The target is a CxxC motif-containing protein from Spirochaetales.

Target sequence: MNDKKTFPMTCIICPMGCTMEVTTEGEGANRRVVSVTDNGCKRGPEYVEKELLNPTRTLTTTITVQNGDLTVVPVKTAGEVPKNMLLQCMEVIRRATVKAPIKTGDVLLHDILGTGVNVVSCARVNKK

Starting minibinder sequence: GRKIFEFEIPEDFDGDYFELVYDDNGRLVAIQVGFRISFIFDKDGEVKQIIADEKISKERAKKILKEILEKIKQ

All structures and outcomes here are computed predictions, not laboratory measurements.

## Design 1: position 14

The first mutation puts tryptophan in place of the binder's Asp14, a loop residue that forms salt bridges with target Arg57 and Lys83. The sequence containing Trp14 is predicted to bind with unchanged tightness. The indole lies against both basic side chains, so packing may compensate for the lost charge pairing. The starting binder remains the parent sequence, the best so far and the basis of the next design.

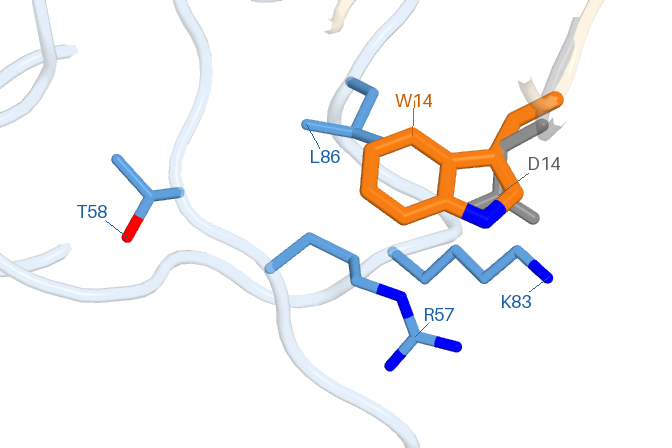
Tryptophan (orange) in place of binder Asp14 (gray), with target Arg57, Thr58, Lys83 and Leu86 (blue). In every panel, a dashed line is a polar contact in that particular model; the discussion ignores those that don't recur across predictions.

## Design 2: position 35

Tryptophan goes in place of binder Phe35, a loop residue that nestles against target Leu59, Leu86, Leu87 and Met90 and shares a backbone hydrogen bond with target Thr60. The modelled effect is probably neutral. Trp35 retains that bond and adds another from its backbone to Thr60, but loses Leu87, while binder Asp14 loses its salt bridge to target Arg57. A larger ring seems to offer no net advantage, and phenylalanine stays.

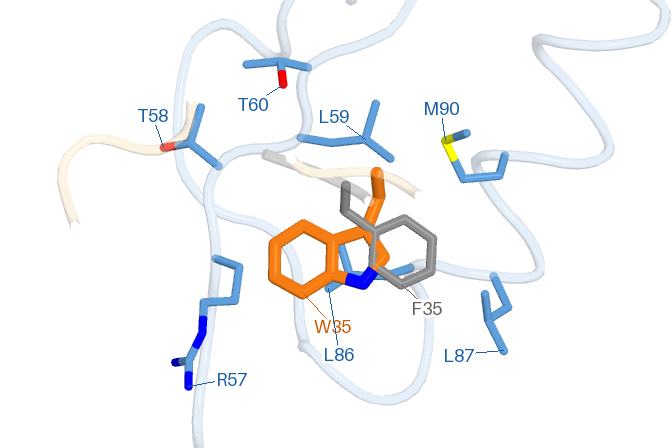
Tryptophan in place of binder Phe35, near target Leu59, Thr60, Leu86, Leu87 and Met90.

## Design 3: position 29

This design has isoleucine in place of Val29, which sits on the binder's second strand and only grazes target Thr71 and Val72. Relative to the parent sequence, the mutation does not alter the predicted association. Isoleucine is just as peripheral, so its extra carbon probably buries little surface. Although binder Lys55 now rests against target Ile12, the mutation is not carried forward.

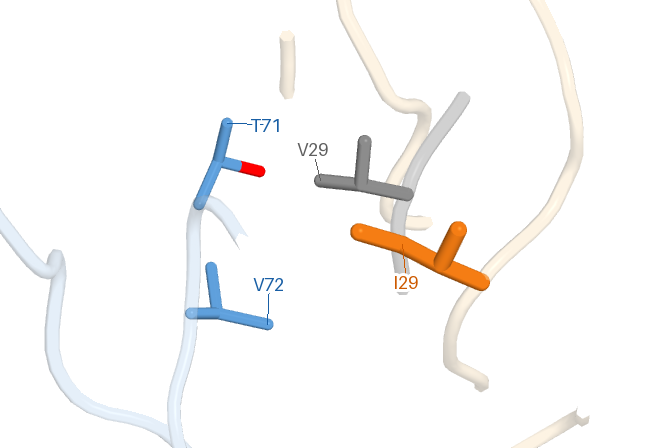
Isoleucine in place of binder Val29, with target Thr71 and Val72.

## Design 4: position 55

Methionine is introduced in place of Lys55, a binder loop residue in faint contact with target Ile12. The sequence containing Met55 is expected to bind about as tightly as before. A hydrophobic chain could suit Ile12, but methionine also only brushes it, which may explain the result. Elsewhere, binder Ile4 gains contact with target Arg94. Lysine is retained.

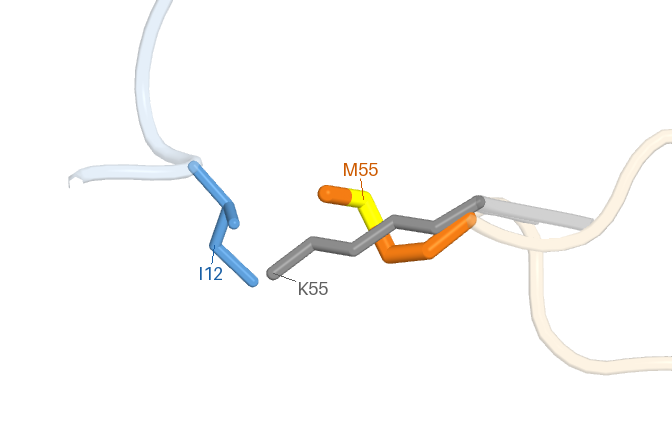
Methionine in place of binder Lys55, beside target Ile12.

## Design 5: position 37

Next comes glutamine in place of Ile37, on the binder's third strand, whose backbone hydrogen-bonds to target Thr60. The prediction suggests no real change. The bond persists, as is reasonable for an interaction that needs no particular side chain, and binder Gln32 adds a hydrogen bond to target Thr61. The parent sequence stands.

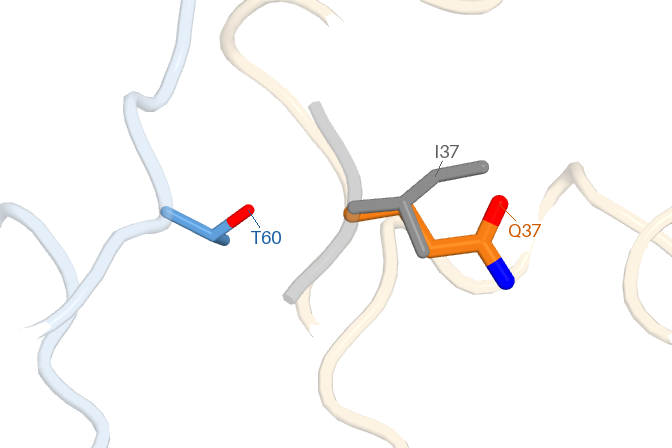
Glutamine in place of binder Ile37, with target Thr60.

## Design 6: position 53

Asparagine stands in place of Asp53, a binder loop residue that scarcely reaches target Thr58 and Thr60. The mutation leaves the computed association level with that of the parent sequence. The neutral amide settles against Thr58, but apparently neither this contact nor the removal of the charge matters much. Aspartate stays.

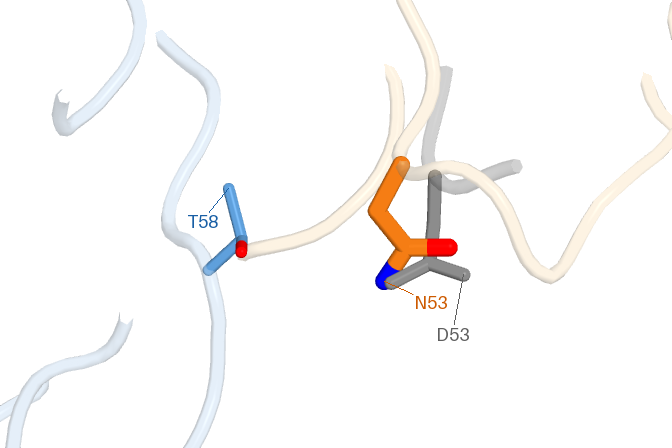
Asparagine in place of binder Asp53, beside target Thr58.

## Design 7: position 35

Serine is tried in place of binder Phe35, whose ring lies against target Leu59, Leu86, Leu87 and Met90. The sequence containing Ser35 is predicted to bind with much the same tightness. Serine loses Leu86 and Leu87, but keeps the backbone hydrogen bond to target Thr60 and adds another. Meanwhile, binder Tyr17 reaches target Leu87, binder Ile4 meets target Arg94, and binder Gln32 hydrogen-bonds to target Thr61. These gains may offset the missing ring. The mutation is not kept.

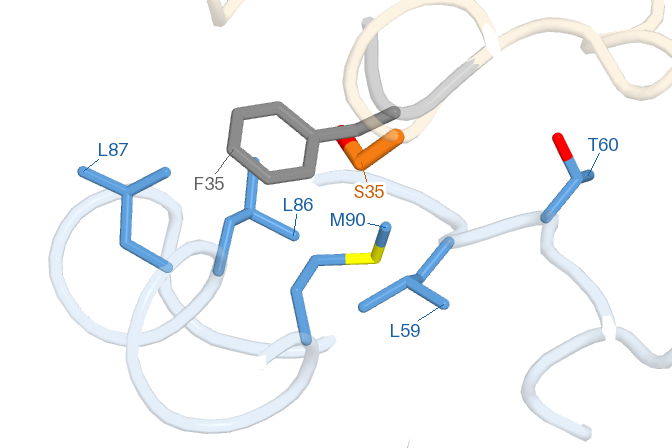
Serine in place of binder Phe35, with target Leu59, Thr60, Leu86, Leu87 and Met90.

## Design 8: position 32

Valine goes in place of Gln32, on the binder's second strand. The glutamine hydrogen-bonds to the backbone of target Thr60 and leans on target Thr61. The computed result is a probable improvement.

Val32 keeps the Thr61 contact but cannot make the hydrogen bond. Nearby, binder Ser38 now touches and hydrogen-bonds to Thr60, while the backbones of binder Arg36 and Ile37 release it. A short, branched side chain suits a strand and may let the sheet seat more favorably, even at the cost of hydrogen bonds. Val32 enters the parent sequence.

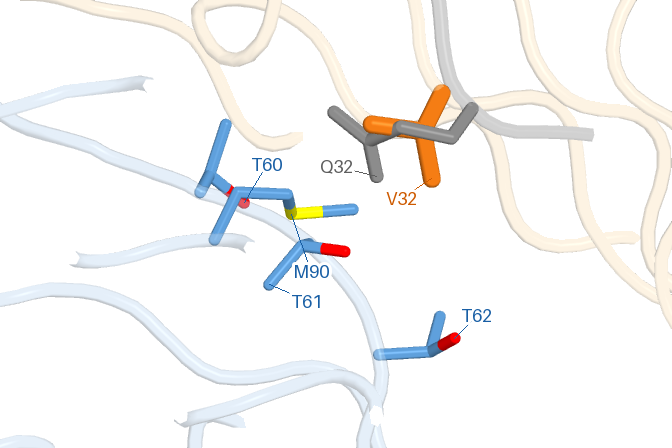
Valine in place of binder Gln32, with target Thr60, Thr61, Thr62 and Met90.

## Design 9: position 24

This design carries threonine in place of Asp24, a binder loop residue that just skims target Thr71. Relative to the new parent sequence, the modelled association is unaltered. Threonine is equally marginal, suggesting that the position lies too far out for this change of chemistry to count. Aspartate is retained.

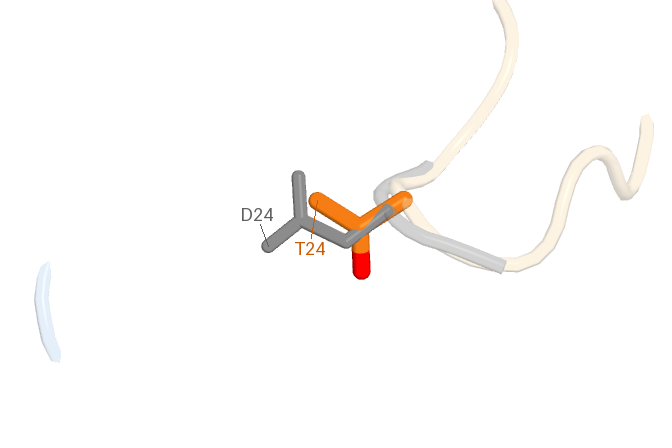
Threonine in place of binder Asp24, with no target residue near enough to show.

## Design 10: position 55

Tryptophan is put in place of binder Lys55. In the current parent sequence, the lysine touches target Ile12, hydrogen-bonds to the backbone of target Thr56 and pairs with target Glu80, but lies near the positive charge of target Arg57. The sequence containing Trp55 is expected to bind no more or less tightly.

Tryptophan finds no lasting contact, so lost attraction and relieved repulsion may roughly cancel. Elsewhere, binder Tyr17, Val29 and Phe35 gain contacts as binder Val21 and Ser38 lose some. Lysine stays.

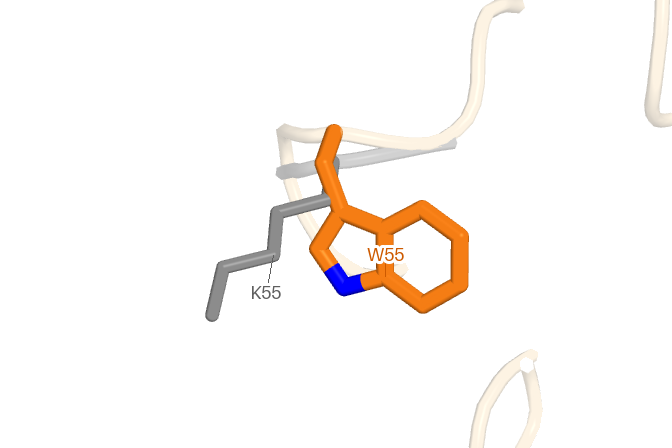
Tryptophan in place of binder Lys55, with the earlier binder overlaid on the new pose and no target residue in drawing range.

## Design 11: position 51

Valine appears in place of Ile51, which extends from the binder's fourth strand to target Thr60, Pro74, Lys76 and Cys122. The predicted effect is probably negligible. The shorter side chain holds Pro74 and Cys122 but gives up the others, and binder Ser38 no longer presses against Thr60. The surviving contacts may be the more useful ones. Isoleucine remains.

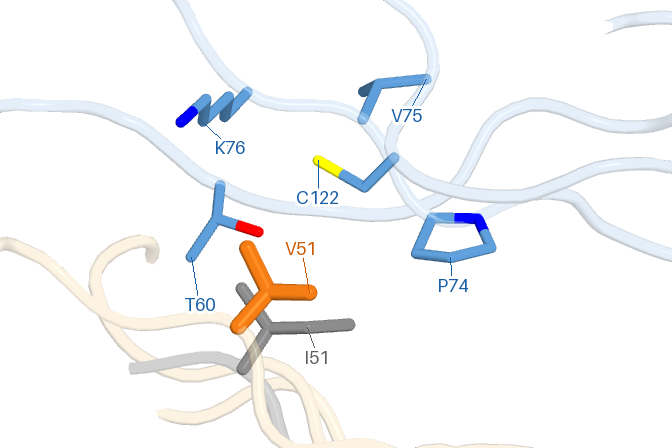
Valine in place of binder Ile51, with target Thr60, Pro74, Val75, Lys76 and Cys122.

## Design 12: position 38

Threonine goes in place of Ser38, on the binder's third strand. The serine rests against target Thr60 and hydrogen-bonds both to it and to the backbone of target Thr61. Relative to the parent sequence, the mutation strengthens the predicted association.

Thr38 makes the same contacts, so these alone do not explain the gain. Threonine favors strand conformations, and its methyl group may hold the hydroxyl more steadily in a bonding orientation. Thr38 is carried forward.

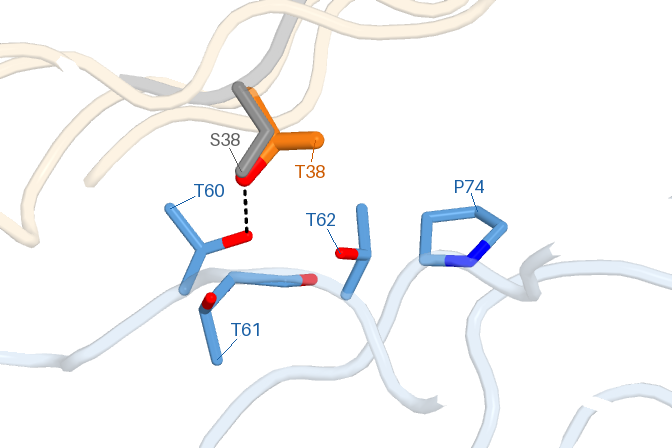
Threonine in place of binder Ser38, with target Thr60, Thr61, Thr62 and Pro74.

## Design 13: position 36

Asparagine is introduced in place of Arg36, a residue of the binder's third strand that lies against target Arg57, another positive side chain. The sequence containing Asn36 is predicted to bind more tightly.

Asparagine itself only brushes target Thr60, so relief of charge repulsion is the likely benefit. Binder Asp14 also settles against target Arg57 and Leu86, although binder Arg2 loses a hydrogen bond to target Thr62 and binder Asp53 lets go of target Thr58. Asn36 joins the parent sequence.

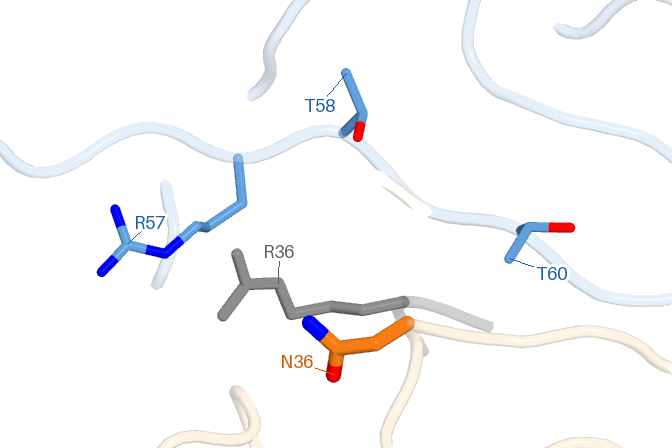
Asparagine in place of binder Arg36, with target Arg57, Thr58 and Thr60.

## Design 14: position 38

Serine returns in place of binder Thr38, which touches target Thr60 and hydrogen-bonds to it and to the backbone of target Thr61. The modelled result is a probable impairment. Serine keeps only the Thr61 bond, and new contacts from binder Glu19, Val29 and Lys48 apparently do not compensate. The reversal supports the idea that the methyl group steadies this residue against Thr60. Threonine stays.

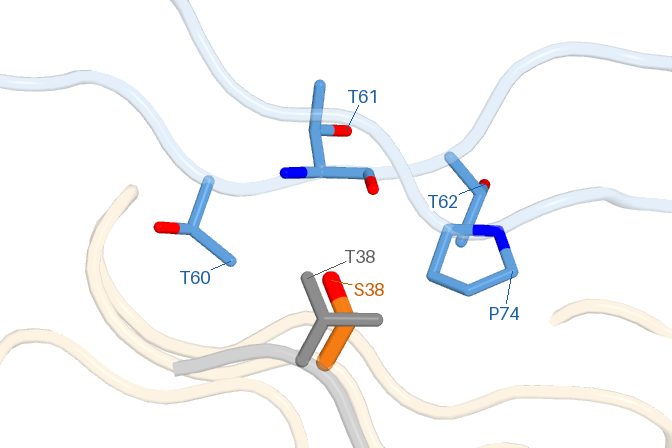
Serine in place of binder Thr38, with target Thr60, Thr61, Thr62 and Pro74.

## Design 15: position 35

This design has aspartate in place of binder Phe35, which still contacts target Leu59, Leu86, Leu87 and Met90. Relative to the parent sequence, the mutation greatly weakens the computed association.

Asp35 preserves the backbone bond to target Thr60 but loses Leu87. Among other shifts, binder Tyr17 leaves Met90 and binder Asp14 gains a salt bridge to target Lys83. Serine was tolerated here, albeit in an earlier parent sequence, so the likelier cause is the cost of burying a charge among hydrophobic side chains, more than the loss of the ring. Phenylalanine is retained.

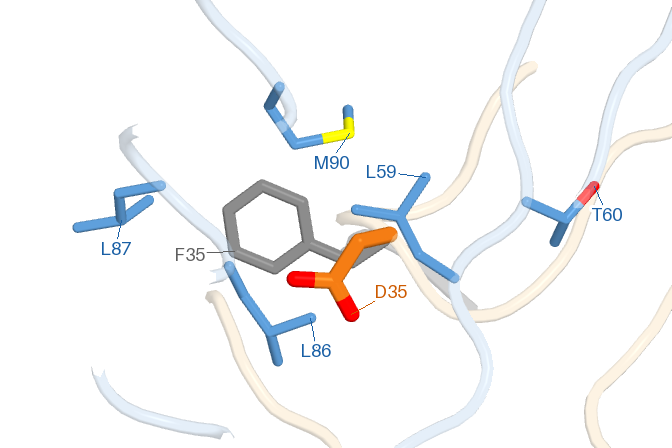
Aspartate in place of binder Phe35, with target Leu59, Thr60, Leu86, Leu87 and Met90.

## Design 16: position 21

Alanine stands in place of Val21, which meets target Val72 from the binder's first strand. The sequence containing Ala21 is expected to bind with unchanged tightness. Alanine makes no consistent contact with the target, implying that this small hydrophobic pairing contributes little. The parent sequence keeps valine.

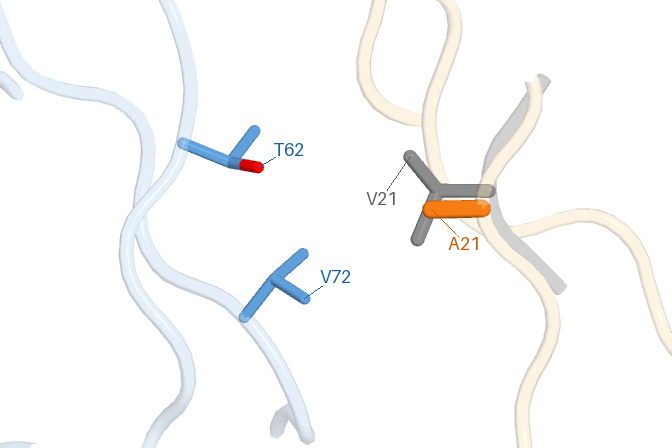
Alanine in place of binder Val21, with target Thr62 and Val72.

## Design 17: position 14

Histidine goes in place of binder Asp14, which now lies against target Arg57 and Leu86 and forms a salt bridge with the arginine. The prediction is a probable impairment.

Histidine touches both residues but lacks the salt bridge, the binder shifts on the target, and binder Tyr17 loses target Met90. Tryptophan also removed the charge, without penalty, so the bridge may matter more in this parent sequence, or the shift may be responsible. Aspartate stays.

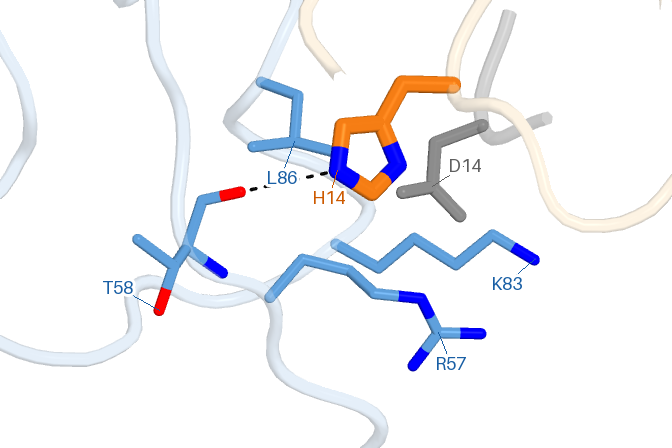
Histidine in place of binder Asp14, with target Arg57, Thr58, Lys83 and Leu86.

## Design 18: position 17

Threonine is put in place of Tyr17, a binder loop residue that rests on target Met90 and Arg94 and hydrogen-bonds to the latter. Relative to the parent sequence, the mutation does not alter the predicted association. Thr17 has no stable contact, but binder Arg2 regains its hydrogen bond to target Thr62 and binder Asp14 pairs with target Lys83, perhaps balancing the loss. Tyrosine is retained.

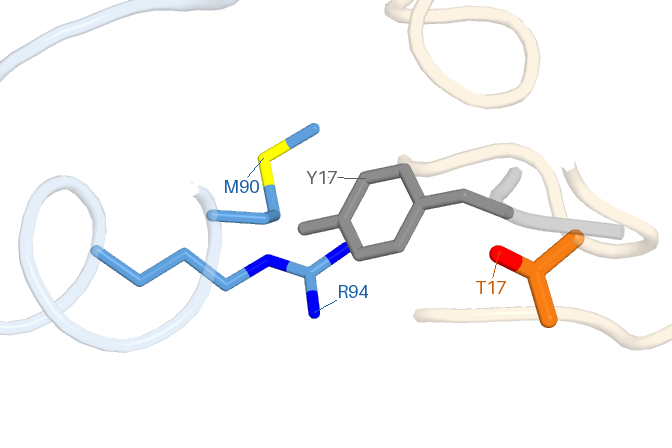
Threonine in place of binder Tyr17, with target Met90 and Arg94.

## The resulting binder

The best sequence overall is design 13, which combines Val32, Asn36 and Thr38. It is predicted to bind far better than the starting binder, and its interface is modelled with confidence.

Final sequence: GRKIFEFEIPEDFDGDYFELVYDDNGRLVAIVVGFNITFIFDKDGEVKQIIADEKISKERAKKILKEILEKIKQ

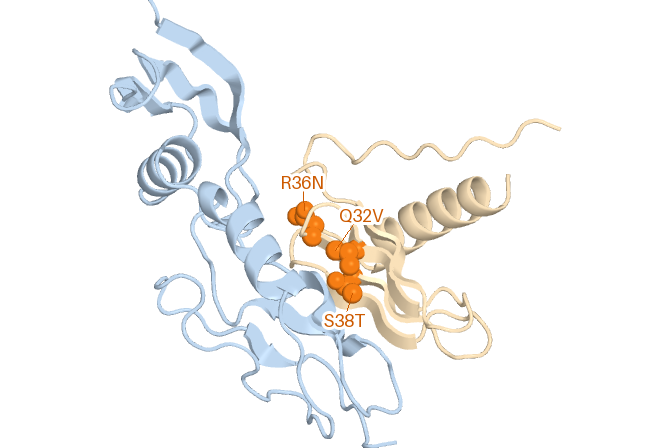
The final complex, with the target pale blue, the binder pale orange and the side chains that differ from the start as orange spheres.

The predictions favor a binder whose strands fit closely against target Thr60 and Thr61, with compact, branched side chains: valine at binder position 32 for packing, and threonine at 38 for both packing and hydrogen bonding. Near target Arg57, they favor neutral asparagine over arginine at binder position 36, and aspartate over histidine at 14. Binder position 35 bonds to the target backbone and faces the hydrophobic patch of target Leu59, Leu86, Leu87 and Met90. Phenylalanine suits it, although uncharged tryptophan and serine serve about equally in the starting sequence.

Binder Ile51 covers target Pro74 and Cys122, and valine can do the same. Binder Glu19, Ile40 and Gln49 contact target Arg94, Pro74 and Cys122, respectively, but their importance is untested. The mutations tried at binder positions 17, 21, 24, 29, 37, 53 and 55 make little computed difference. The predictions argue against serine at binder position 38, arginine at 36, histidine at 14 and, above all, a negative charge at 35.